The target is a bacterial DUF2007 domain-containing protein.

Target sequence: MDEKLVTISTHGTIMDAEIEKSLLESEGIEGFIRNLFANALYPGLLGEVELQVREEDVEKALVALGR

Starting antibody Fv, numbered sequentially along each chain: VH: EVQLQESGPSLVKPSQTLSLTCSVTGVSISSFEWNWIRKFPGNKFEYMGYINSEGILDYNPSLKSRISFTRDTSKNQFYLKLNSVTTEDTATYYCAISEGGIWGAGTTVTVSS VL: DVVMTQSPVSLPVSLGDQASISCRSSQSLLAKYVGTRLHWFLQKPGQSPKLLIYKVSNRFSGVPDRFSGSGSGTDFTFKISRVEAEDLGVYFCFQGQESPYTFGGGTKLEIK

This is the structural model for those sequences.
């Protein structure tokens, strides 16, 4: 599916990103995790685990997260 | 330890669909982001797009009307289809992991009558 | 699209020389939530590209410390402190910051 996704937060771990994704989903907002620099491939750096939403959901997502 | 290998036809006629396979070993394709990248004659690279670990697609807009990526996690393979090819699609095609961390060996495709 | 302009196009050197390659982006690669996704690749004749430097300045696994990267915003530099014969080939910068992702035109490092 070709979608415009926008990063709204970054986390050091997948677990932290999944916690925030779950909050969005409890508010009816679909979240997507992108872990481009996974430690298995890029050892020695903390990952930039992104939480993304569809462009049309950015405002709702920021409100849901108290931002 | 991660290895990628492209396979498919070396010659495709204009107006046909180019289909390529990227076979992956050493990791599960469901755990990473995968790219198609091509190199034209003259050392010019073009990033074609990605499919991420959740199956989200991002295609280069210049190709969006003609391109599709799919994957088969049971075979650990990632696929490219490019419709309606012309001689301008002649290139070496590479698959790569996570914005080029590791690249396949590349497969040269010529579009010619 | 972000245009990545590399200079020089060709860089003849003697073994042991320092080499420096510039990459300039047509717009800033700074981003609010992520680091700058500016990478450097080397393609040797008959081989696939290999990642050397990712996110501006990080050496990929197995890359010798004579390779380095620096820069911010629109201006980025790749350096080899002492060129060895195995370093010959074409160097490309790449931005993964703004879709569609784009490559520089390449710099051919060759021995004089």
């Amino acid at each position: 599916m070709d979608e415009k996704l926008v990063t709204i937060s970054t986390h050091g771990t997948i677990m932290d990103a999944e916690i925030e994704k779950s909050l969005l989903e409890s508010e009816g907002i679909e979240g997507f995790i992108r872990n481009l620099f996974a430690n298995a491939l890029y050892p020695g750096l903390l990952g930039e685990v992104e939480l993304q939403v569809r462009e049309e959901d950015v405002e709702k997502a920021l409100v849901a997260l108290g931002r | 330890e991660v290895q990628l290998q492209e396979s498919g036809p070396s010659l495709v006629k204009p107006s046909q669909t180019l289909s390529l396979t990227c076979s992956v070993t050493g990791v599960s394709i469901s755990s990473f982001e995968w790219n198609w990248i091509r190199k034209f004659p003259g050392n010019k690279f073009e990033y074609m797009g990605y499919i991420n670990s959740e199956g989200i697609l991002d295609y280069n807009p210049s190709l969006k009307s003609r391109i599709s990526f799919t994957r088969d996690t049971s075979k650990n393979q990632f696929y490219l289809k490019l419709n309606s090819v012309t001689t301008e699609d002649t290139a070496t095609y590479y698959c790569a992991i996570s914005e080029g961390g590791i690249w396949g060996a590349g497969t040269t495709v010529t579009v010619s009558s | 699209d972000v245009v990545m302009t590399q200079s020089p196009v060709s860089l003849p050197v003697s073994l042991g020389d320092q080499a420096s390659i510039s990459c300039r982006s047509s717009q800033s690669l700074l981003a609010k939530y992520v680091g700058t996704r500016l990478h450097w690749f080397l393609q040797k004749p008959g081989q696939s590209p290999k990642l050397l430097i990712y996110k501006v300045s990080n050496r990929f696994s197995g890359v010798p410390d004579r390779f380095s990267g620096s820069g911010s915003g629109t201006d980025f530099t790749f350096k080899i402190s002492r060129v060895e014969a195995e370093d010959l080939g074409v160097y490309f910068c790449f931005q993964g910051q703004e879709s569609p992702y784009t490559f520089g035109g390449g710099t051919k490092l060759e021995i004089k």

All structures and outcomes below are computed predictions, judged at the binding interface, and none is measured.

Round 1 makes heavy I56A in the starting design, which serves as the reference, and predicted recognition of the target is poorer. In CDR-H2, heavy I56 rests against L5 and F32, both on target strands. The variant cannot be placed reliably on the target, so its contacts are unknown, but alanine is plausibly too short to cover this hydrophobic patch.

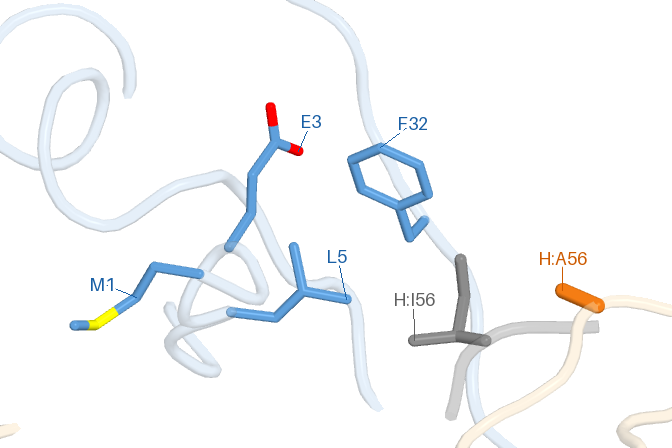
Heavy I56A near target L5 and F32, with the old side chain in gray, the new one in orange and target residues in blue. Throughout, dashed lines are the polar contacts of just the one model drawn; the discussion ignores those that don't recur across predictions.

Should the binder carry heavy I56N, as in round 2, its affinity is expected to fall. Asparagine is close to isoleucine in size but offers a polar amide to target L5 and F32. The binding mode is again uncertain, and this reference may depend on a nonpolar contact here. Isoleucine stays.

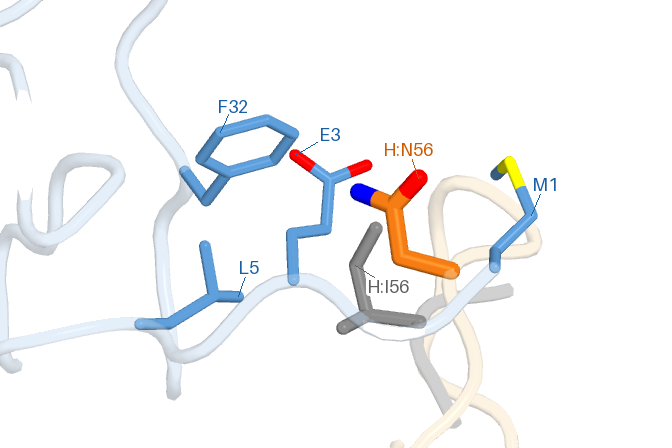
Heavy I56N beside target M1, E3, L5 and F32.

Where heavy E99D is made, in round 3, predicted affinity slips. Heavy E99, in CDR-H3, forms a salt bridge with target R34 and lies against target L36. Aspartate keeps the charge on a shorter side chain, so charge alone seems insufficient, although the variant gives no dependable model to check.

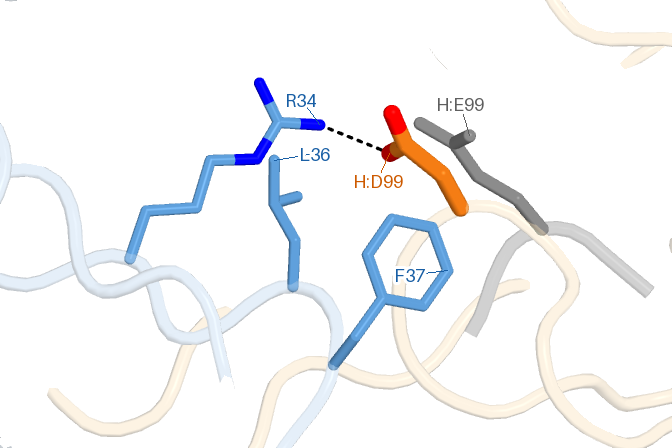
Heavy E99D with target R34, L36 and F37.

In round 4, there is reason to expect that heavy E99P makes binding weaker. Proline cannot pair with target R34, and it also restricts the backbone of CDR-H3. With the complex unresolved, these possible costs cannot be separated, and glutamate is kept.

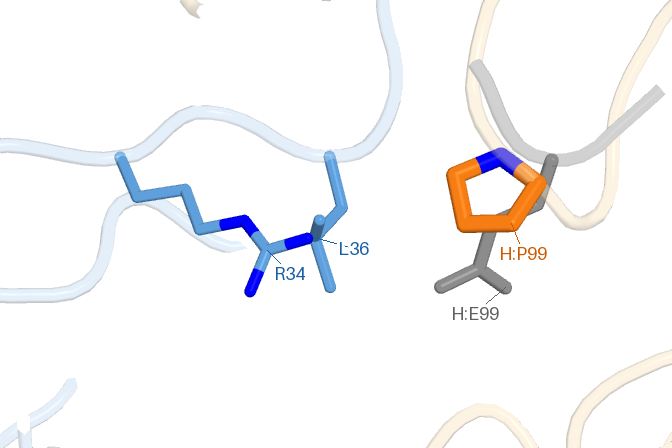
Heavy E99P with target R34 and L36.

Round 5 combines heavy E33M with light R37L, Y54L and K55F, and the prediction is a large loss in affinity. In the reference, heavy E33 forms a salt bridge with target R34. Light R37 pairs with target E48 and E50, and light K55 also pairs with E48. Both light residues touch target F37, as does light Y54, a framework residue that extends to target Y42 and L45.

The edits replace these charges and the tyrosine with nonpolar side chains, and no credible complex emerges. Leaving the target's charges without partners is a likely cost, but no single edit can be blamed.

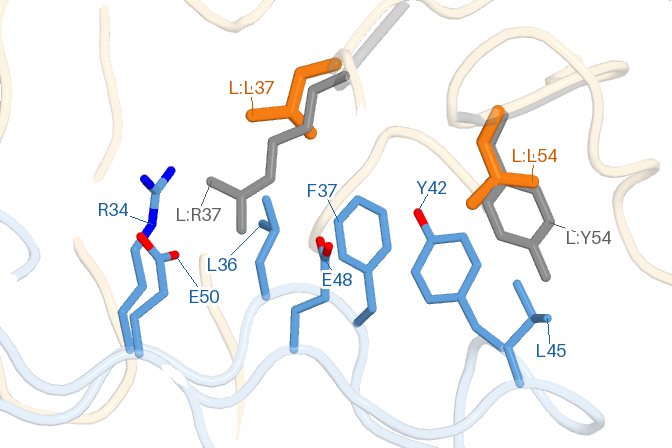
Light R37L and Y54L, laid onto the reference pose, among target R34, L36, F37, Y42, L45, E48 and E50.

The round 6 variant, with heavy E54D, L57S and E99D and light Y101I, is modelled as a weaker binder. In the reference, heavy E54 pairs with K21 on a target helix and hydrogen bonds to the backbone of target I33. Heavy L57 touches target M1, and light Y101 hydrogen bonds to target R34. The edits shorten the acids, shrink the leucine and remove the tyrosine hydroxyl, and the variant's placement is doubtful. Only heavy E99D has been tested alone, and it is unfavorable there too.

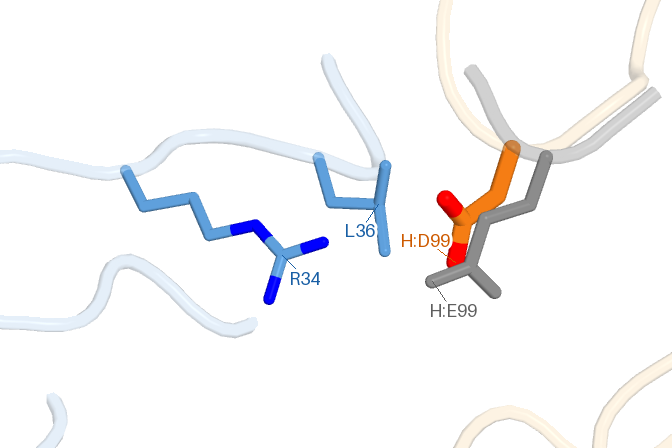
Heavy E99D, laid onto the reference pose, next to target R34 and L36.

In the heavy S98Y variant of round 7, predicted recognition is poorer. Heavy S98 sits in CDR-H3 against target loop residues L36 and Y42. Its side chain hydrogen bonds to the L36 backbone, and its own backbone bonds to Y42. The variant has no trustworthy model, but a tyrosine ring is probably too bulky for so close an approach.

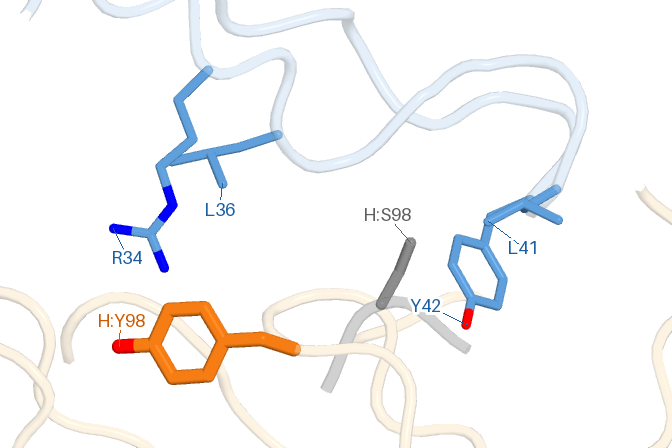
Heavy S98Y among target R34, L36, L41 and Y42.

Should the binder carry heavy G55Y, as in round 8, its predicted affinity holds about steady. Glycine at this CDR-H2 position makes no consistent contact, whereas tyrosine lies against target L5 and F32 and hydrogen bonds to target Q52. Heavy E33 also settles against target R34, but heavy I56 loses target F32. The ring may largely take over surface that its neighbor already covered, and the edit is not kept.

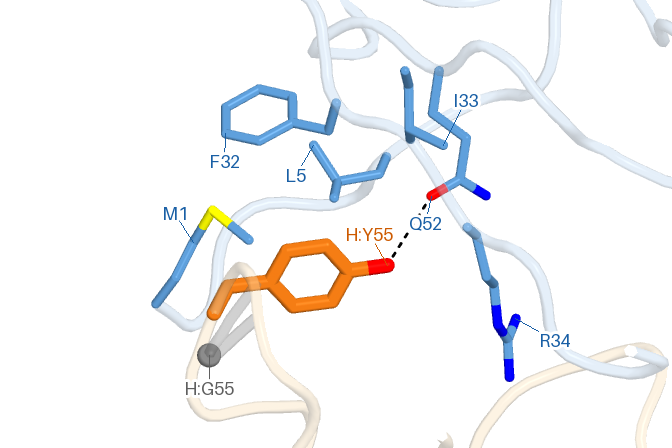
Heavy G55Y with target L5, F32 and Q52.

Where light G35P is made, in round 9, computed affinity drops. This CDR-L1 glycine hydrogen bonds through its backbone to target E48. Proline lacks an amide hydrogen and cannot adopt many glycine conformations. Either could disrupt the bond, though the variant's position on the target is too uncertain to tell.

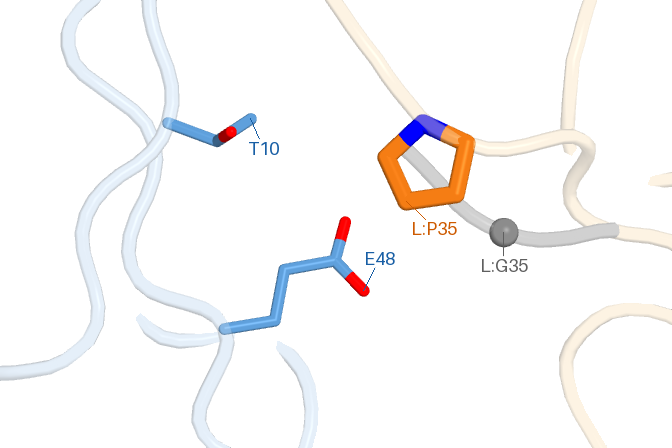
Light G35P near target T10 and E48.

In round 10, there is reason to expect that heavy E54Y makes binding stronger. Tyrosine gives up the salt bridge with target K21, keeps a hydrogen bond to the target I33 backbone and lays its ring against target F32 and I33. Elsewhere, heavy F32 gains contact with target L41 while heavy I102 loses it, and heavy S98 loses its backbone bond to target Y42. Covering the hydrophobic strand while still satisfying its backbone appears to be worth more than the charge pair. This variant becomes the reference.

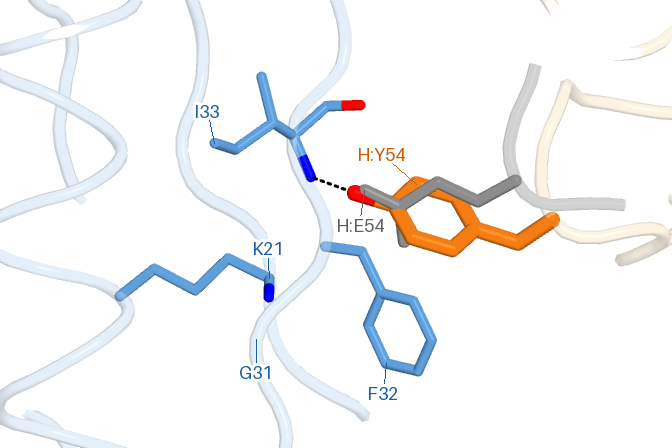
Heavy E54Y with target K21, G31, F32 and I33.

Round 11 tests heavy D58K, and the computed result is a loss in affinity. Aspartate at this CDR-H2 position has no stable contact, and lysine only grazes target D2 and E3, despite their opposite charge. In the other chain, light R37 loses its salt bridge with target E48. That may contribute, but the contacts do not explain how the edit causes it. Aspartate stays.

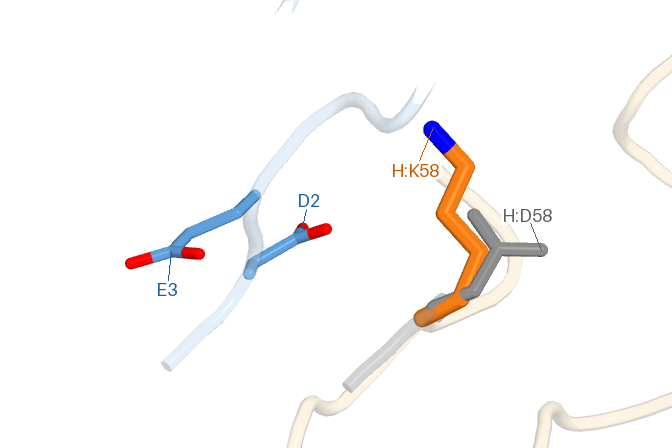
Heavy D58K near target D2 and E3.

The round 12 variant, with heavy Y59R, I97V and S98N and light Y33L, is modelled as a stronger binder. Heavy Y59 makes no lasting contact, whereas arginine forms a salt bridge and a backbone hydrogen bond with target D2. Heavy V97 keeps the contact with target L41. Heavy N98, far smaller than the tyrosine tried earlier, preserves the bond to the target L36 backbone and also rests against that residue. Light L33 still covers target T7 and I8, but gives up the tyrosine's contact with target S9 and its hydrogen bonds to I8 and T10.

Heavy L57 also comes against target M1 and D2, and heavy E33 against target R34, while heavy Y54 loses its close fit to target I33. A better hold on the acidic N-terminus is a plausible source of the gain, but no edit is isolated. All four enter the reference.

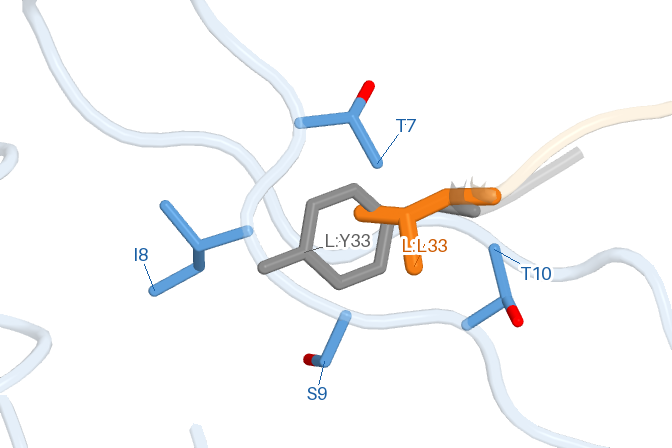
Light Y33L along target T7, I8, S9 and T10.

Round 13 returns to heavy I56N, and in this variant predicted recognition is essentially intact. Isoleucine lies against target E3, L5 and F32, whereas asparagine only brushes them, and heavy L57 loses target M1 and D2. The contrast with round 2 suggests that heavy Y54 and R59 may now hold CDR-H2 well enough to make position 56 less critical. The edit brings no gain and is not kept.

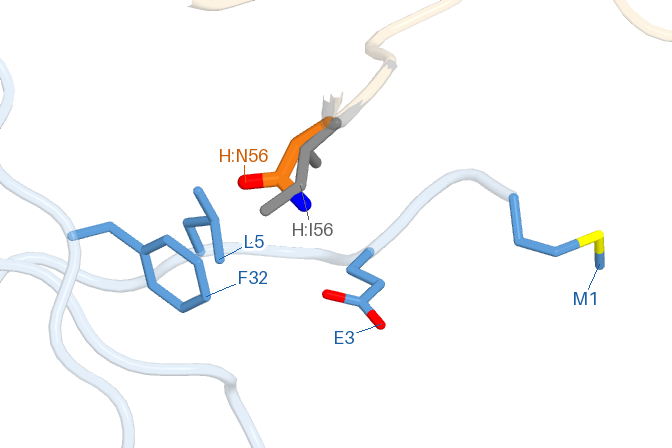
Heavy I56N near target M1, E3, L5 and F32.

Should the binder carry the reversion heavy Y54E, as in round 14, its affinity is expected to fall. Glutamate still touches target F32, but it loses the hydrogen bond to the target I33 backbone and does not recover the salt bridge with target K21. The result agrees with round 10, and tyrosine stays.

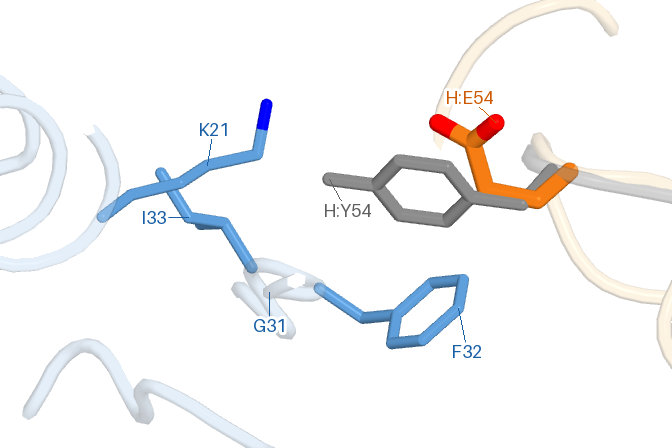
Heavy Y54E with target K21, G31, F32 and I33.

Where heavy F32I is made, in round 15, modelled affinity declines. This CDR-H1 phenylalanine spans target loop residues A38 and L41, while isoleucine reaches only L41. Heavy N98 gains contact with target Y42, and heavy E33 fits less closely against target R34. The broad ring seems to cover this loop better than a branched side chain, and it is retained.

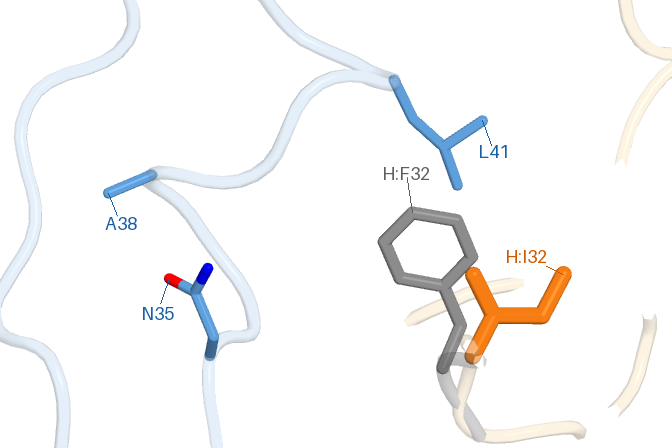
Heavy F32I beside target N35, A38 and L41.

In round 16, there is reason to expect that heavy Y54F makes binding weaker. The ring still meets target F32, but without the hydroxyl the bond to the target I33 backbone disappears. Heavy L57, R59 and K64 also each lose an interaction with target D2. Together with the glutamate results, this suggests that the position needs both ring and hydroxyl, perhaps to steady the rest of CDR-H2. Tyrosine is kept.

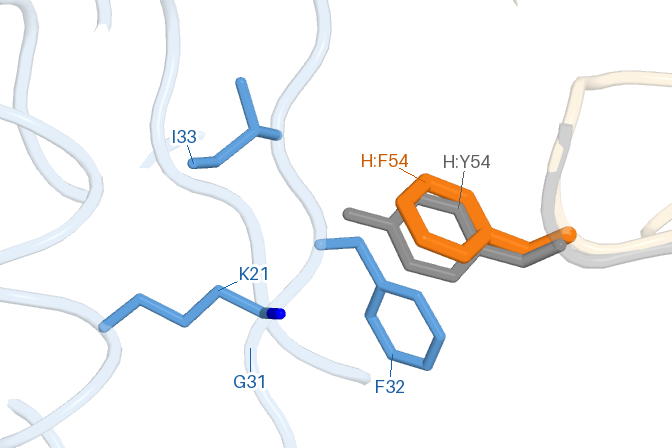
Heavy Y54F with target K21, G31, F32 and I33.

Round 17 tests heavy E99N, and the prediction is a gain in affinity. In this reference, heavy E99 touches target L36 but no longer forms its original salt bridge with target R34. Asparagine keeps the L36 contact, and light L33 gains a backbone hydrogen bond to target T10. A neutral amide may be easier to bury than an unpaired acid. Aspartate and proline were tried while the salt bridge still existed, which may explain their different outcome. The edit joins the reference.

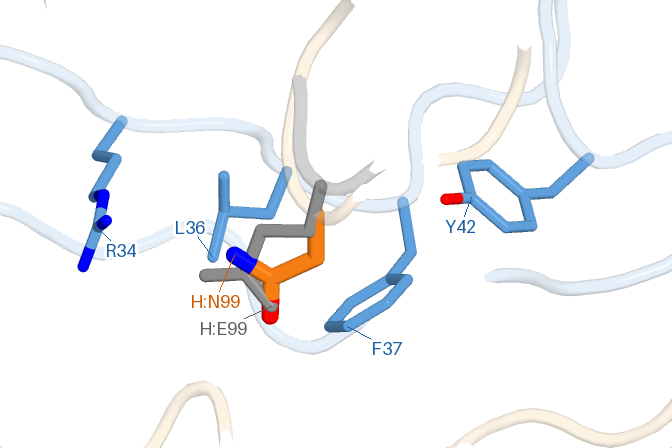
Heavy E99N among target R34, L36, F37 and Y42.

The heavy G101A variant of round 18 is modelled as a stronger binder. Glycine at this CDR-H3 position only skims target Y42, whereas the alanine methyl sits against it. Heavy N98 gains a backbone hydrogen bond to Y42 and light S61 reaches target P43, although heavy E33 loses some contact with target R34. The methyl probably fills a small gap and may also steady the loop. The edit is kept.

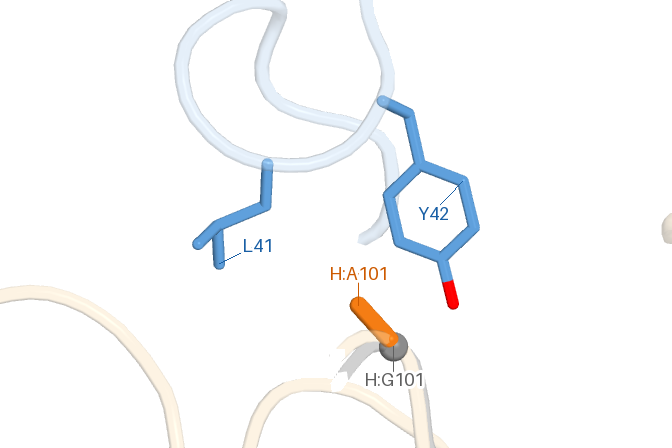
Heavy G101A next to target L41 and Y42.

The round 18 variant is the best design overall. It carries heavy E54Y, Y59R, I97V, S98N, E99N and G101A together with light Y33L. It is predicted to bind far better than the starting design, and its interface is modelled with confidence.

Final sequence: VH: EVQLQESGPSLVKPSQTLSLTCSVTGVSISSFEWNWIRKFPGNKFEYMGYINSYGILDRNPSLKSRISFTRDTSKNQFYLKLNSVTTEDTATYYCAVNNGAIWGAGTTVTVSS VL: DVVMTQSPVSLPVSLGDQASISCRSSQSLLAKLVGTRLHWFLQKPGQSPKLLIYKVSNRFSGVPDRFSGSGSGTDFTFKISRVEAEDLGVYFCFQGQESPYTFGGGTKLEIK

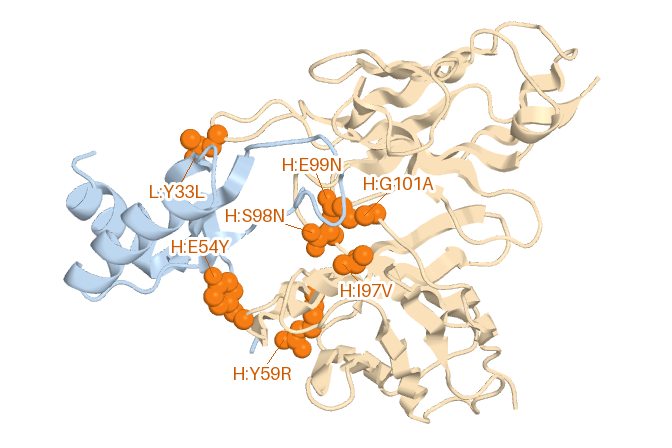
The whole final complex, with the target in pale blue, the binder in pale orange and the side chains that differ from the start as orange spheres.

Against this target, the predictions favor close coverage of the loop from L36 to L45. Heavy F32, best left aromatic, and heavy V97 cover target L41, while light Y54, L51 and F60 surround target Y42. CDR-H3 does best with compact side chains: a hydrogen bonder at heavy 98, a neutral amide at heavy 99 once its salt bridge is gone, and a methyl at heavy 101.

On the target's strands, the predictions favor tyrosine at heavy 54, combining a ring against target F32 with a hydroxyl for the I33 backbone. Isoleucine at heavy 56 covers target L5 and F32, though it matters less in the improved design. The best model also pairs heavy E33 with target R34, light R37 with target E48 and E50, light K55 with E48, and heavy R59 with target D2, although none of these pairs is tested alone.

The predictions disfavor replacing the central charged and aromatic residues wholesale with nonpolar ones, a bulky ring at heavy 98, proline at light 35 or heavy 99, aspartate at heavy 99 and lysine at heavy 58. Added contacts alone, as at heavy 55, need not improve predicted binding, and an edit's effect can change once its neighbors do.